# Reading a nanobody interface on a TonB domain

The starting design is a nanobody modelled against a TonB C-terminal domain-containing protein from Brevundimonas. Its CDR3 loop lies along a target strand and reaches onto a helix, while CDR1, CDR2 and the framework face a neighboring strand and loops. None of these binders has been made or tested, so every structure and binding effect is a prediction.

Target sequence: QRPTQNRGRPAPGQQGAGSAPRATGPQLAALGAQVTPNWNLNCDMPGMDDLVIRVTVRLSADGQIIGTPRLQDTRNDPTWRAASEAMLRALRATSPFTVPDGFQAQEVPFRFETKRQCGNR

Starting nanobody: QVQLVESGGGLVQAGGSLRLSCAASGFTFSSNDMHWYRQAPGKEREWVAAISSSGSSTHYADSVKGRFTISRDNAKNTVYLQMNSLKPEDTAVYYCNVNVLIYEYIGENYWGQGTQVTVSA

Predicted complex (target, then binder):
């Protein structure tokens, strides 16, 4: 399934009257790239190089975070908490995001890997 | 097309055991963490367990820790949930979940159809 649709194709006969295209994959990736400079990890913690943080963020048309980012996993081990709390801080520090022209308010299903953040990309 | 198919659910008395399986296809199974969630009637879907792509680390919700064991067989593209010491509170539809990277920093969640587990007092 695609991140912006509830079906595989746009509705037949429905054209851009009253709707604009959702952000493209590369545009969404550019949003994620704005977050990682603010994501500060203690990479020496046990297991810090082996986490995948899944967090859904609703952004306004102006790139502001709406509501509270939602972590999909509710793990509570110390290394997980450190990485996920740092991610929440990174998201807040990034808001407002720089968004493409015509961006519509939408949920962005971010996926961040501590391995990439602690290693060379 | 990503598919996740759960099986192994059923009716069991409290204190009993069940083993759930989730057969996966349509993505690189060995490169992705796998998760189990559950949803009881009238409640939100809740995370239960996770296993890393290699199987080297596992994590559990506090409510199931010590009773449930997640495992995987990457040769069979299958993830398992061994559920021991079952309680009526474990009654739920159990779902297999994967988040697949679709663009840098962007994941997409896929869910199975679920398998019912009912634990009688």
């Amino acid at each position: 399934q695609r991140p912006t649709q509830n079906r595989g194709r746009p509705a037949p006969g429905q054209q851009g009257a009253g709707s604009a295209p959702r952000a493209t994959g590369p545009q969404l990736a550019a949003l994620g790239a704005q977050v990682t400079p603010n994501w500060n990890l203690n990479c020496d913690m046990p297991g810090m190089d082996d986490l995948v943080i899944r967090v859904t963020v609703r952004l306004s048309a102006d790139g502001q975070i709406i509501g509270t980012p939602r972590l999909q996993d509710t793990r509570n081990d110390p290394t997980w908490r450190a990485a996920s709390e740092a991610m929440l801080r990174a998201l807040r520090a990034t808001s407002p995001f720089t968004v493409p022209d015509g961006f519509q308010a939408q949920e962005v299903p971010f996926r961040f890997e501590t391995k990439r953040q602690c290693g060379n990309r | 097309q990503v598919q996740l198919v759960e099986s192994g659910g059923g009716l069991v008395q409290a204190g009993g055991s069940l083993r759930l399986s989730c057969a996966a296809s349509g993505f690189t199974f060995s490169s992705n963490d796998m998760h189990w969630y559950r949803q009881a009637p009238g409640k939100e879907r809740e995370w239960v367990a996770a296993i890393s792509s290699s199987g080297s680390s596992t994590h559990y919700a506090d409510s199931v820790k010590g009773r449930f064991t997640i495992s995987r067989d990457n040769a069979k593209n299958t993830v398992y949930l061994q559920m021991n010491s079952l309680k009526p509170e474990d009654t739920a539809v159990y779902y297999c979940n994967v988040n697949v990277l679709i663009y840098e920093y962007i994941g997409e969640n896929y869910w199975g159809q679920g398998t019912q587990v009912t634990v009688s007092a």

Numbering runs sequentially along each chain and follows no antibody scheme. Each design is built on the running best and compared with it.

## CDR3 and the target's strands

Is N to S at position 99 likely to strengthen binding? In the binder's CDR3, N99 rests against the target's R54 and hydrogen bonds to its R111. No, the change is probably neutral, and it is not kept. Serine still meets R54 and bonds to R111 through the backbone, which suggests that the asparagine amide is dispensable.

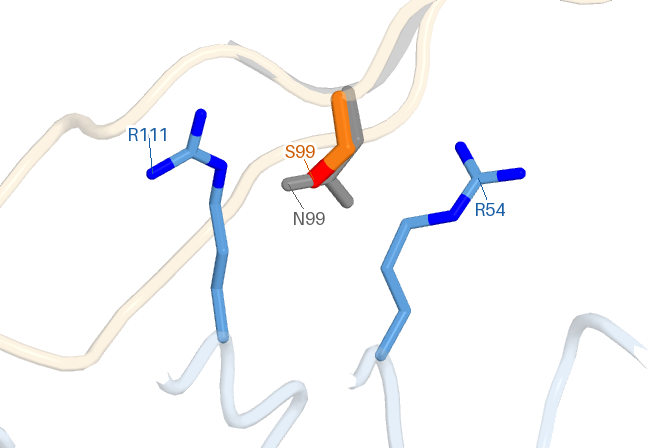
N to S at position 99 beside the target's R54 and R111, with the old side chain gray, the new one orange and target residues blue. Throughout, dashed lines are the polar contacts of just the one model drawn; the description keeps to bonds found in a majority of the models.

What, does N to T at position 109 do? This CDR3 asparagine hydrogen bonds to the target's R54 and Q72. The prediction is decline. Threonine holds only Q72, and the binder's Y37 also loses its bond to R54. A shorter, branched side chain seems unable to bridge these partners.

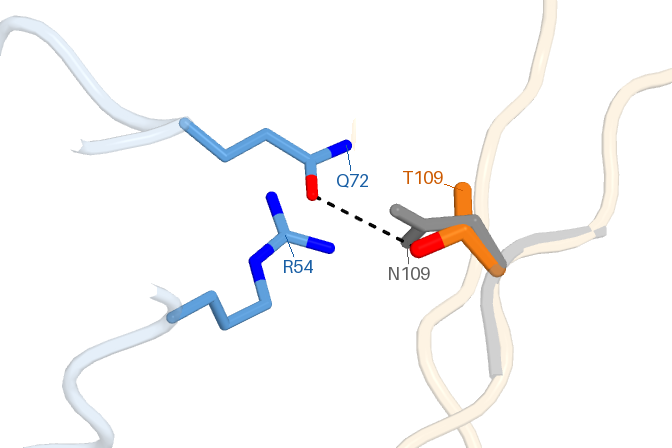
N to T at position 109, with the target's R54 and Q72.

Does N to E at position 99, with I to G at position 102, strengthen or weaken the complex? N99 touches the target's R54 and R111, while I102 has no lasting contact. The pair is predicted to weaken it greatly. E99 forms salt bridges with both arginines, but the binder shifts, and its H35 and Y37 lose their hold on R54. The new charge may disturb that network, or glycine may loosen the loop.

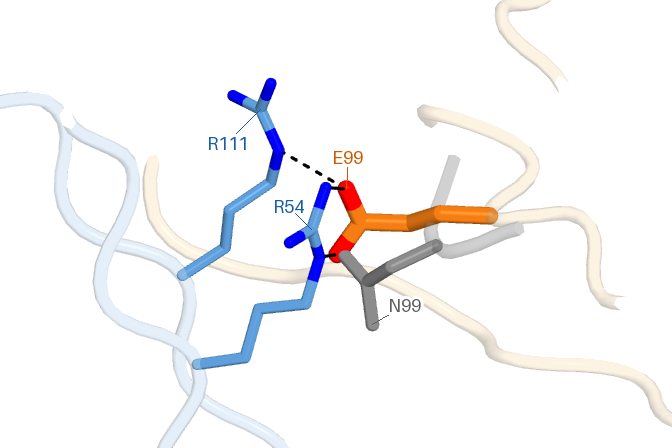
N to E at position 99, with the target's R54 and R111.

Are V to I at position 98 and Y to P at position 105 likely to strengthen binding? The binder's V98 only grazes the target's R54, whereas Y105 covers G32, A33, T36 and F112 and pairs backbones with R111. No, they probably weaken it severely. No reliable pose emerges, so contacts cannot explain the result, although losing such a well-connected ring is a plausible contributor.

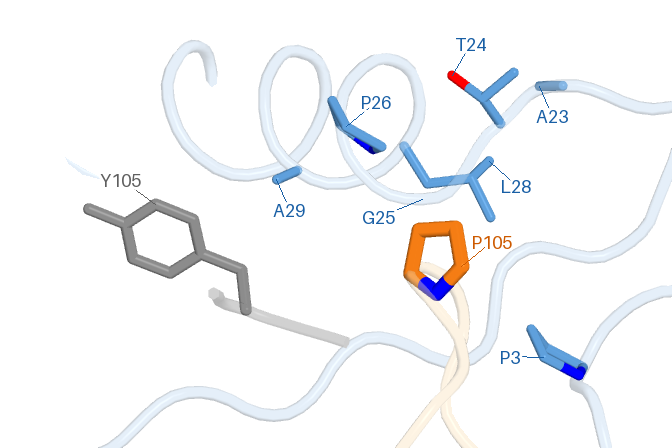
Y to P at position 105, laid onto the earlier design's pose, with target residues including G25, P26, L28 and A29.

## CDR1 and the loop around R75

How would one word sum up D to E at position 33? This CDR1 aspartate just brushes the target's V52. Improvement, and the predicted gain is large. Glutamate makes a salt bridge with the target's R75, probably because its extra methylene brings the charge within reach. Elsewhere, the binder's N32 bonds to R111, W47 settles against D73 and H59 against D77. This design becomes the running best.

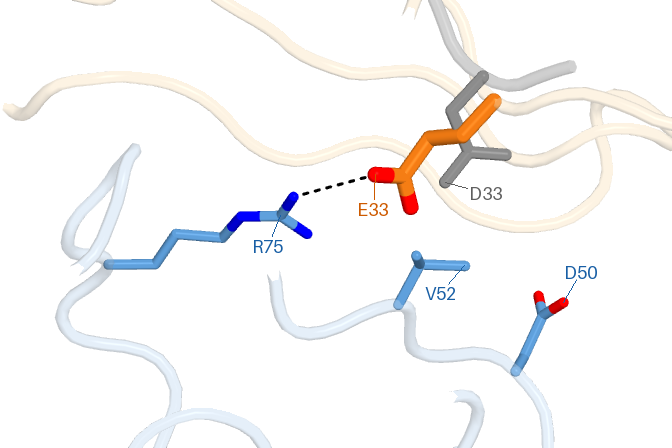
D to E at position 33, with the target's D50, V52 and R75.

## Where CDR3 meets strand and helix

Does G to I at position 107 tighten or loosen the complex? The binder's G107 makes a backbone hydrogen bond with the target's P109. The prediction is a much looser complex, with no dependable pose. A branched side chain may be hard to accommodate where the backbones run so close.

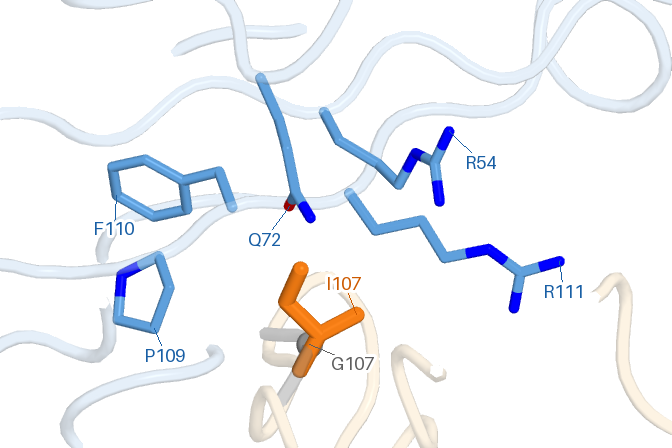
G to I at position 107, with the target's R54, Q72 and P109 to R111.

Is binding likely to improve when G to I at position 107 comes with S to R at position 56? G107 pairs with the target's P109, and S56, in CDR2, hardly reaches D50. No, it probably weakens, though less than with isoleucine alone. R56 forms salt bridges with the target's D49 and D50, which may soften the loss. I107 keeps the backbone bond and lies against P109, F110 and R111, but the binder's N109 lets go of R54 and Q72. The added bulk may displace its neighbor.

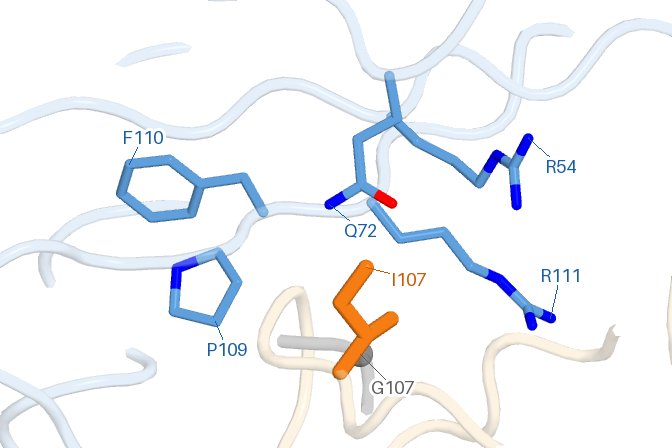
G to I at position 107 in the design carrying R56, with the target's R54, Q72 and P109 to R111.

What is the verdict on Y to P at position 105 alone? The tyrosine spans the target's G32, A33 and T36 on the helix and F112 on the strand. Decline is predicted. Proline keeps the backbone bond to R111 and touches A29, G32 and F112, but gives up A33 and T36, so it probably covers too little of the helix. The binder's E104 also ends up near the like charge of the target's E113.

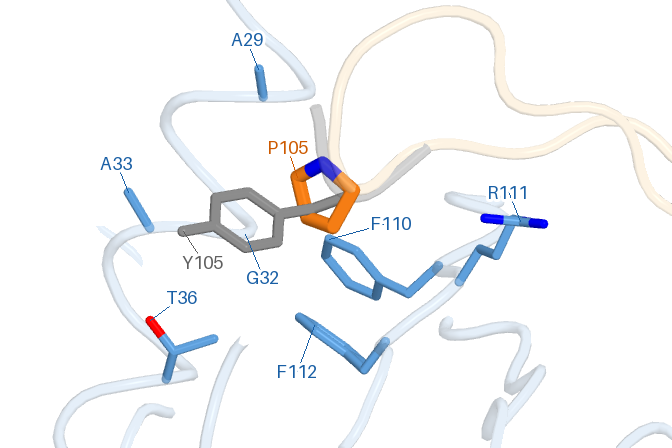
Y to P at position 105, with target residues including A29, G32, A33, T36 and F112.

With E33 in place, does N to T at position 109 strengthen or weaken the complex? The asparagine still bonds to the target's R54 and Q72. The mutation weakens predicted binding here too. Threonine scarcely touches Q72, again suggesting that the amide's reach matters.

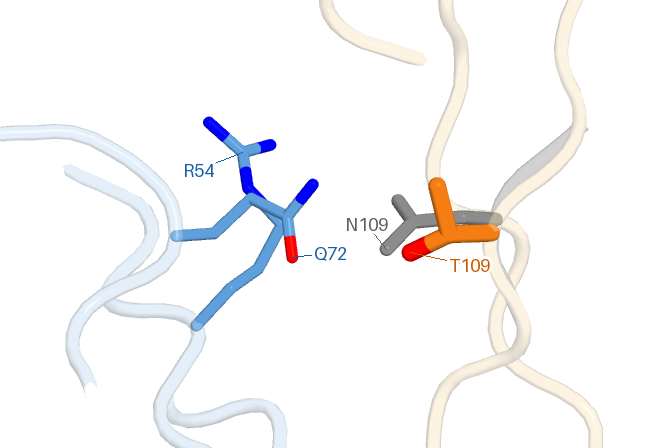
N to T at position 109 in the E33 background, with the target's R54 and Q72.

Is G to I at position 107, together with N to T at position 109, likely to help? These binder residues hold the target's P109 and its R54 and Q72, respectively. No, binding probably falls sharply, and the model finds no convincing pose. That fits the predicted cost of each mutation alone.

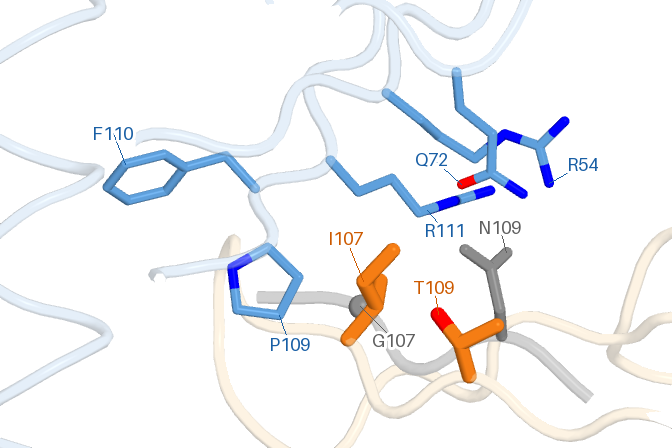
G to I at position 107 and N to T at position 109, with the target's R54, Q72 and P109 to R111.

## CDR1, CDR2 and the charged surface

What verdict describes S to R at position 56 with N to G at position 99? The binder's S56 skims the target's D50, and N99 contacts R54 and R111. Improvement, by prediction, and both mutations join the running best. R56 makes salt bridges with D49 and D50, while G99 gives up R54 but bonds to R111 through its backbone. The binder's H59 gains a hydrogen bond to D77, and Y37 loses its bond to R54. A long positive side chain should suit this acidic loop, but neither mutation is tried alone, so the credit stays with the pair.

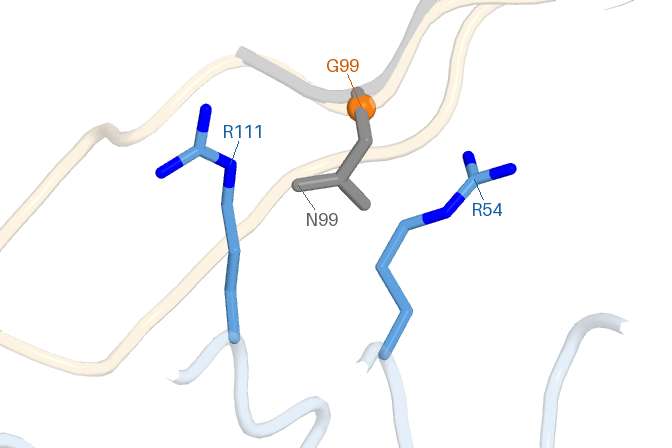
N to G at position 99, with the target's R54 and R111.

Does H to F at position 35 strengthen or weaken the complex? This CDR1 histidine both leans on the target's R54 and hydrogen bonds to it. The swap is expected to weaken it. Phenylalanine keeps the packing but has no nitrogen to accept the bond, which probably accounts for the loss.

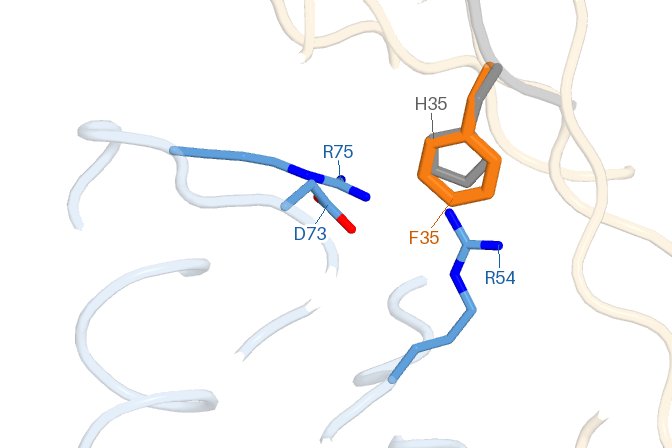
H to F at position 35, with the target's R54, D73 and R75.

Are R to Q at position 56 and I to L at position 106 likely to strengthen binding? The binder's R56 pairs with the target's D49 and D50, and I106 nestles against L28, A29 and F110. No, they probably weaken it. Leucine keeps those hydrophobic contacts and adds G25, while neutral glutamine finds no stable partner. The lost salt bridges are the likelier cause, though leucine cannot be cleared.

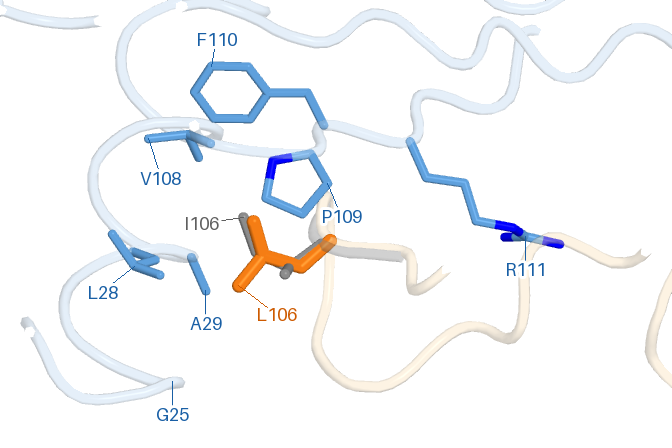
I to L at position 106, with target residues including G25, L28, A29 and F110.

What follows from Y to W at position 103? This CDR3 tyrosine lies over G25 and P26 in the target's helix. Decline, and a steep one, is predicted. Without a trustworthy pose the cause is uncertain, but the larger indole may not fit here.

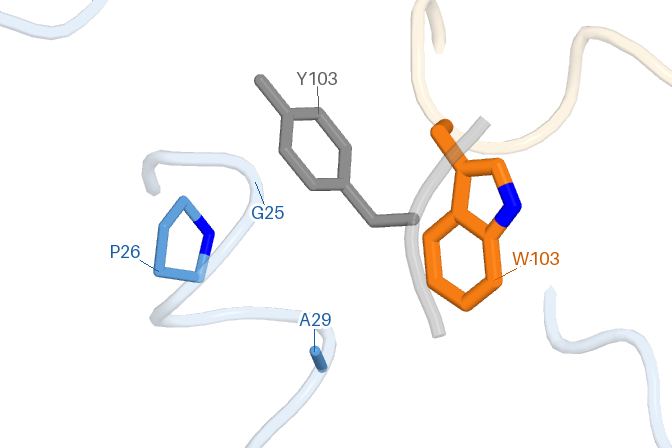
Y to W at position 103, laid onto the earlier design's pose, with the target's G25, P26 and A29.

Does E to D at position 33 strengthen or weaken the complex? The binder's E33 holds a salt bridge with the target's R75. Going back to aspartate is predicted to weaken it greatly. D33 rests on V52 and loses the bridge, and new hydrogen bonds from the binder's Y37 to D73 and H59 to R75 apparently cannot compensate. Since the charge is unchanged, length is the likely explanation.

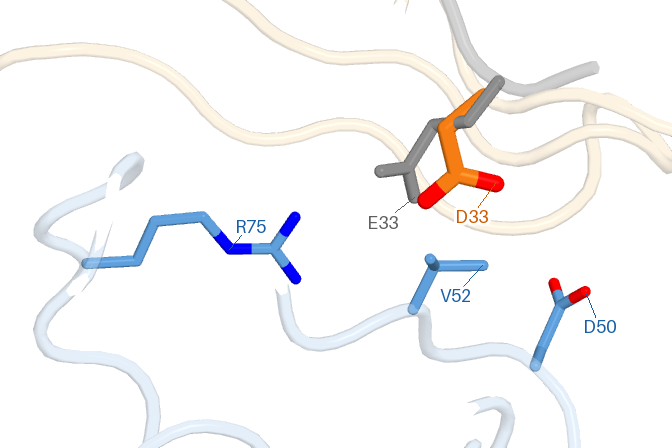
E to D at position 33, with the target's D50, V52 and R75.

## CDR3 side chains around R111

Is L to A at position 101 likely to strengthen binding? The binder's L101 lies against the target's R111. No, it is probably neutral, and leucine stays. Alanine still reaches R111, suggesting that the rest of the leucine adds little.

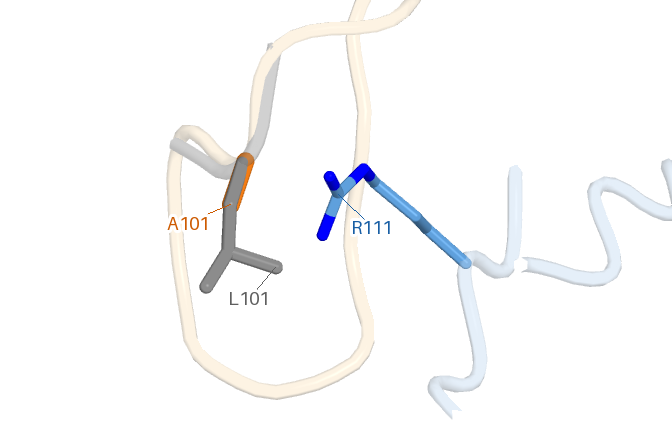
L to A at position 101, with the target's R111.

Which word fits V to W at position 100? The binder's V100 makes only glancing contact with the target's R111. Decline, by a wide predicted margin. No credible pose is found, so contacts offer no explanation. Tryptophan might crowd the interface or reshape CDR3.

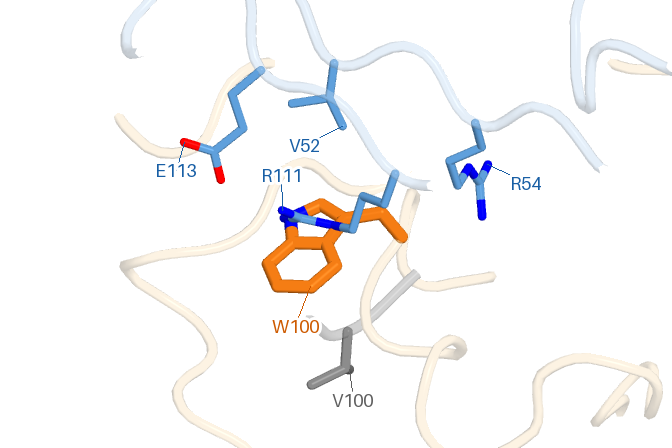
V to W at position 100, laid onto the earlier design's pose, with the target's V52, R54, R111 and E113.

Does Y to F at position 105 strengthen or weaken the complex? In the running best, the tyrosine touches the target's G32, A33, T36, F112 and R116 and pairs backbones with R111. It is predicted to do neither, and tyrosine stays. Phenylalanine keeps all of these except R116, so the ring seems to matter more than the hydroxyl.

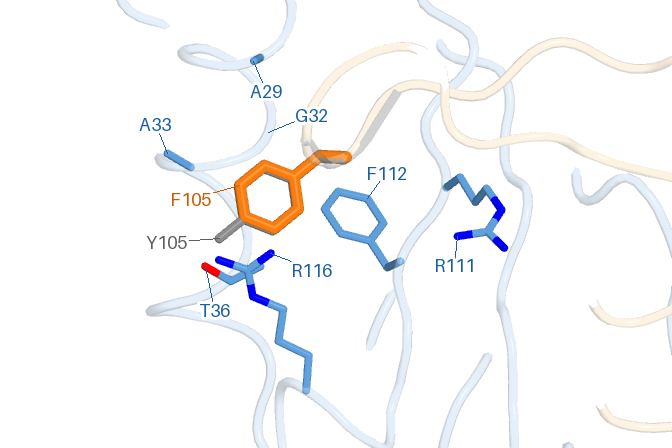
Y to F at position 105, with target residues including G32, A33, T36, F112 and R116.

## What the target asks of a binder

The best design overall carries D to E at position 33, S to R at position 56 and N to G at position 99. Its interface is modelled with confidence, and it is predicted to bind far better than the start.

Final nanobody: QVQLVESGGGLVQAGGSLRLSCAASGFTFSSNEMHWYRQAPGKEREWVAAISSSGRSTHYADSVKGRFTISRDNAKNTVYLQMNSLKPEDTAVYYCNVGVLIYEYIGENYWGQGTQVTVSA

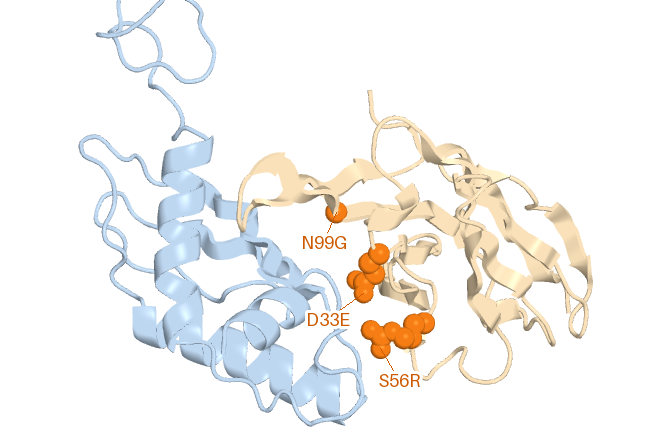
The final complex, with the target pale blue, the binder pale orange and the side chains that differ from the start as orange spheres.

The predictions favor charges long enough to reach the target's loops. The clearest case is glutamate at binder position 33, facing R75. Arginine at 56 appears to suit D49 and D50, though it is only ever changed alongside another residue. Around the target's R54, the preference is for hydrogen-bonding side chains: histidine at 35, and asparagine at 109, which also reaches Q72.

In CDR3, the predictions favor glycine at 107, where the backbones pair, and tyrosine or phenylalanine at 105, between helix and strand. The binder's Y103 and I106 cover the nonpolar surface nearby, while positions 99 and 101 tolerate small residues.

The changes to avoid, by these predictions, are shortening the side chain at 33 or 109, removing the polar atoms at 35, and placing proline at 105, isoleucine at 107 or tryptophan at 100 or 103. New salt bridges look promising only when the pose and the network around R54 survive them.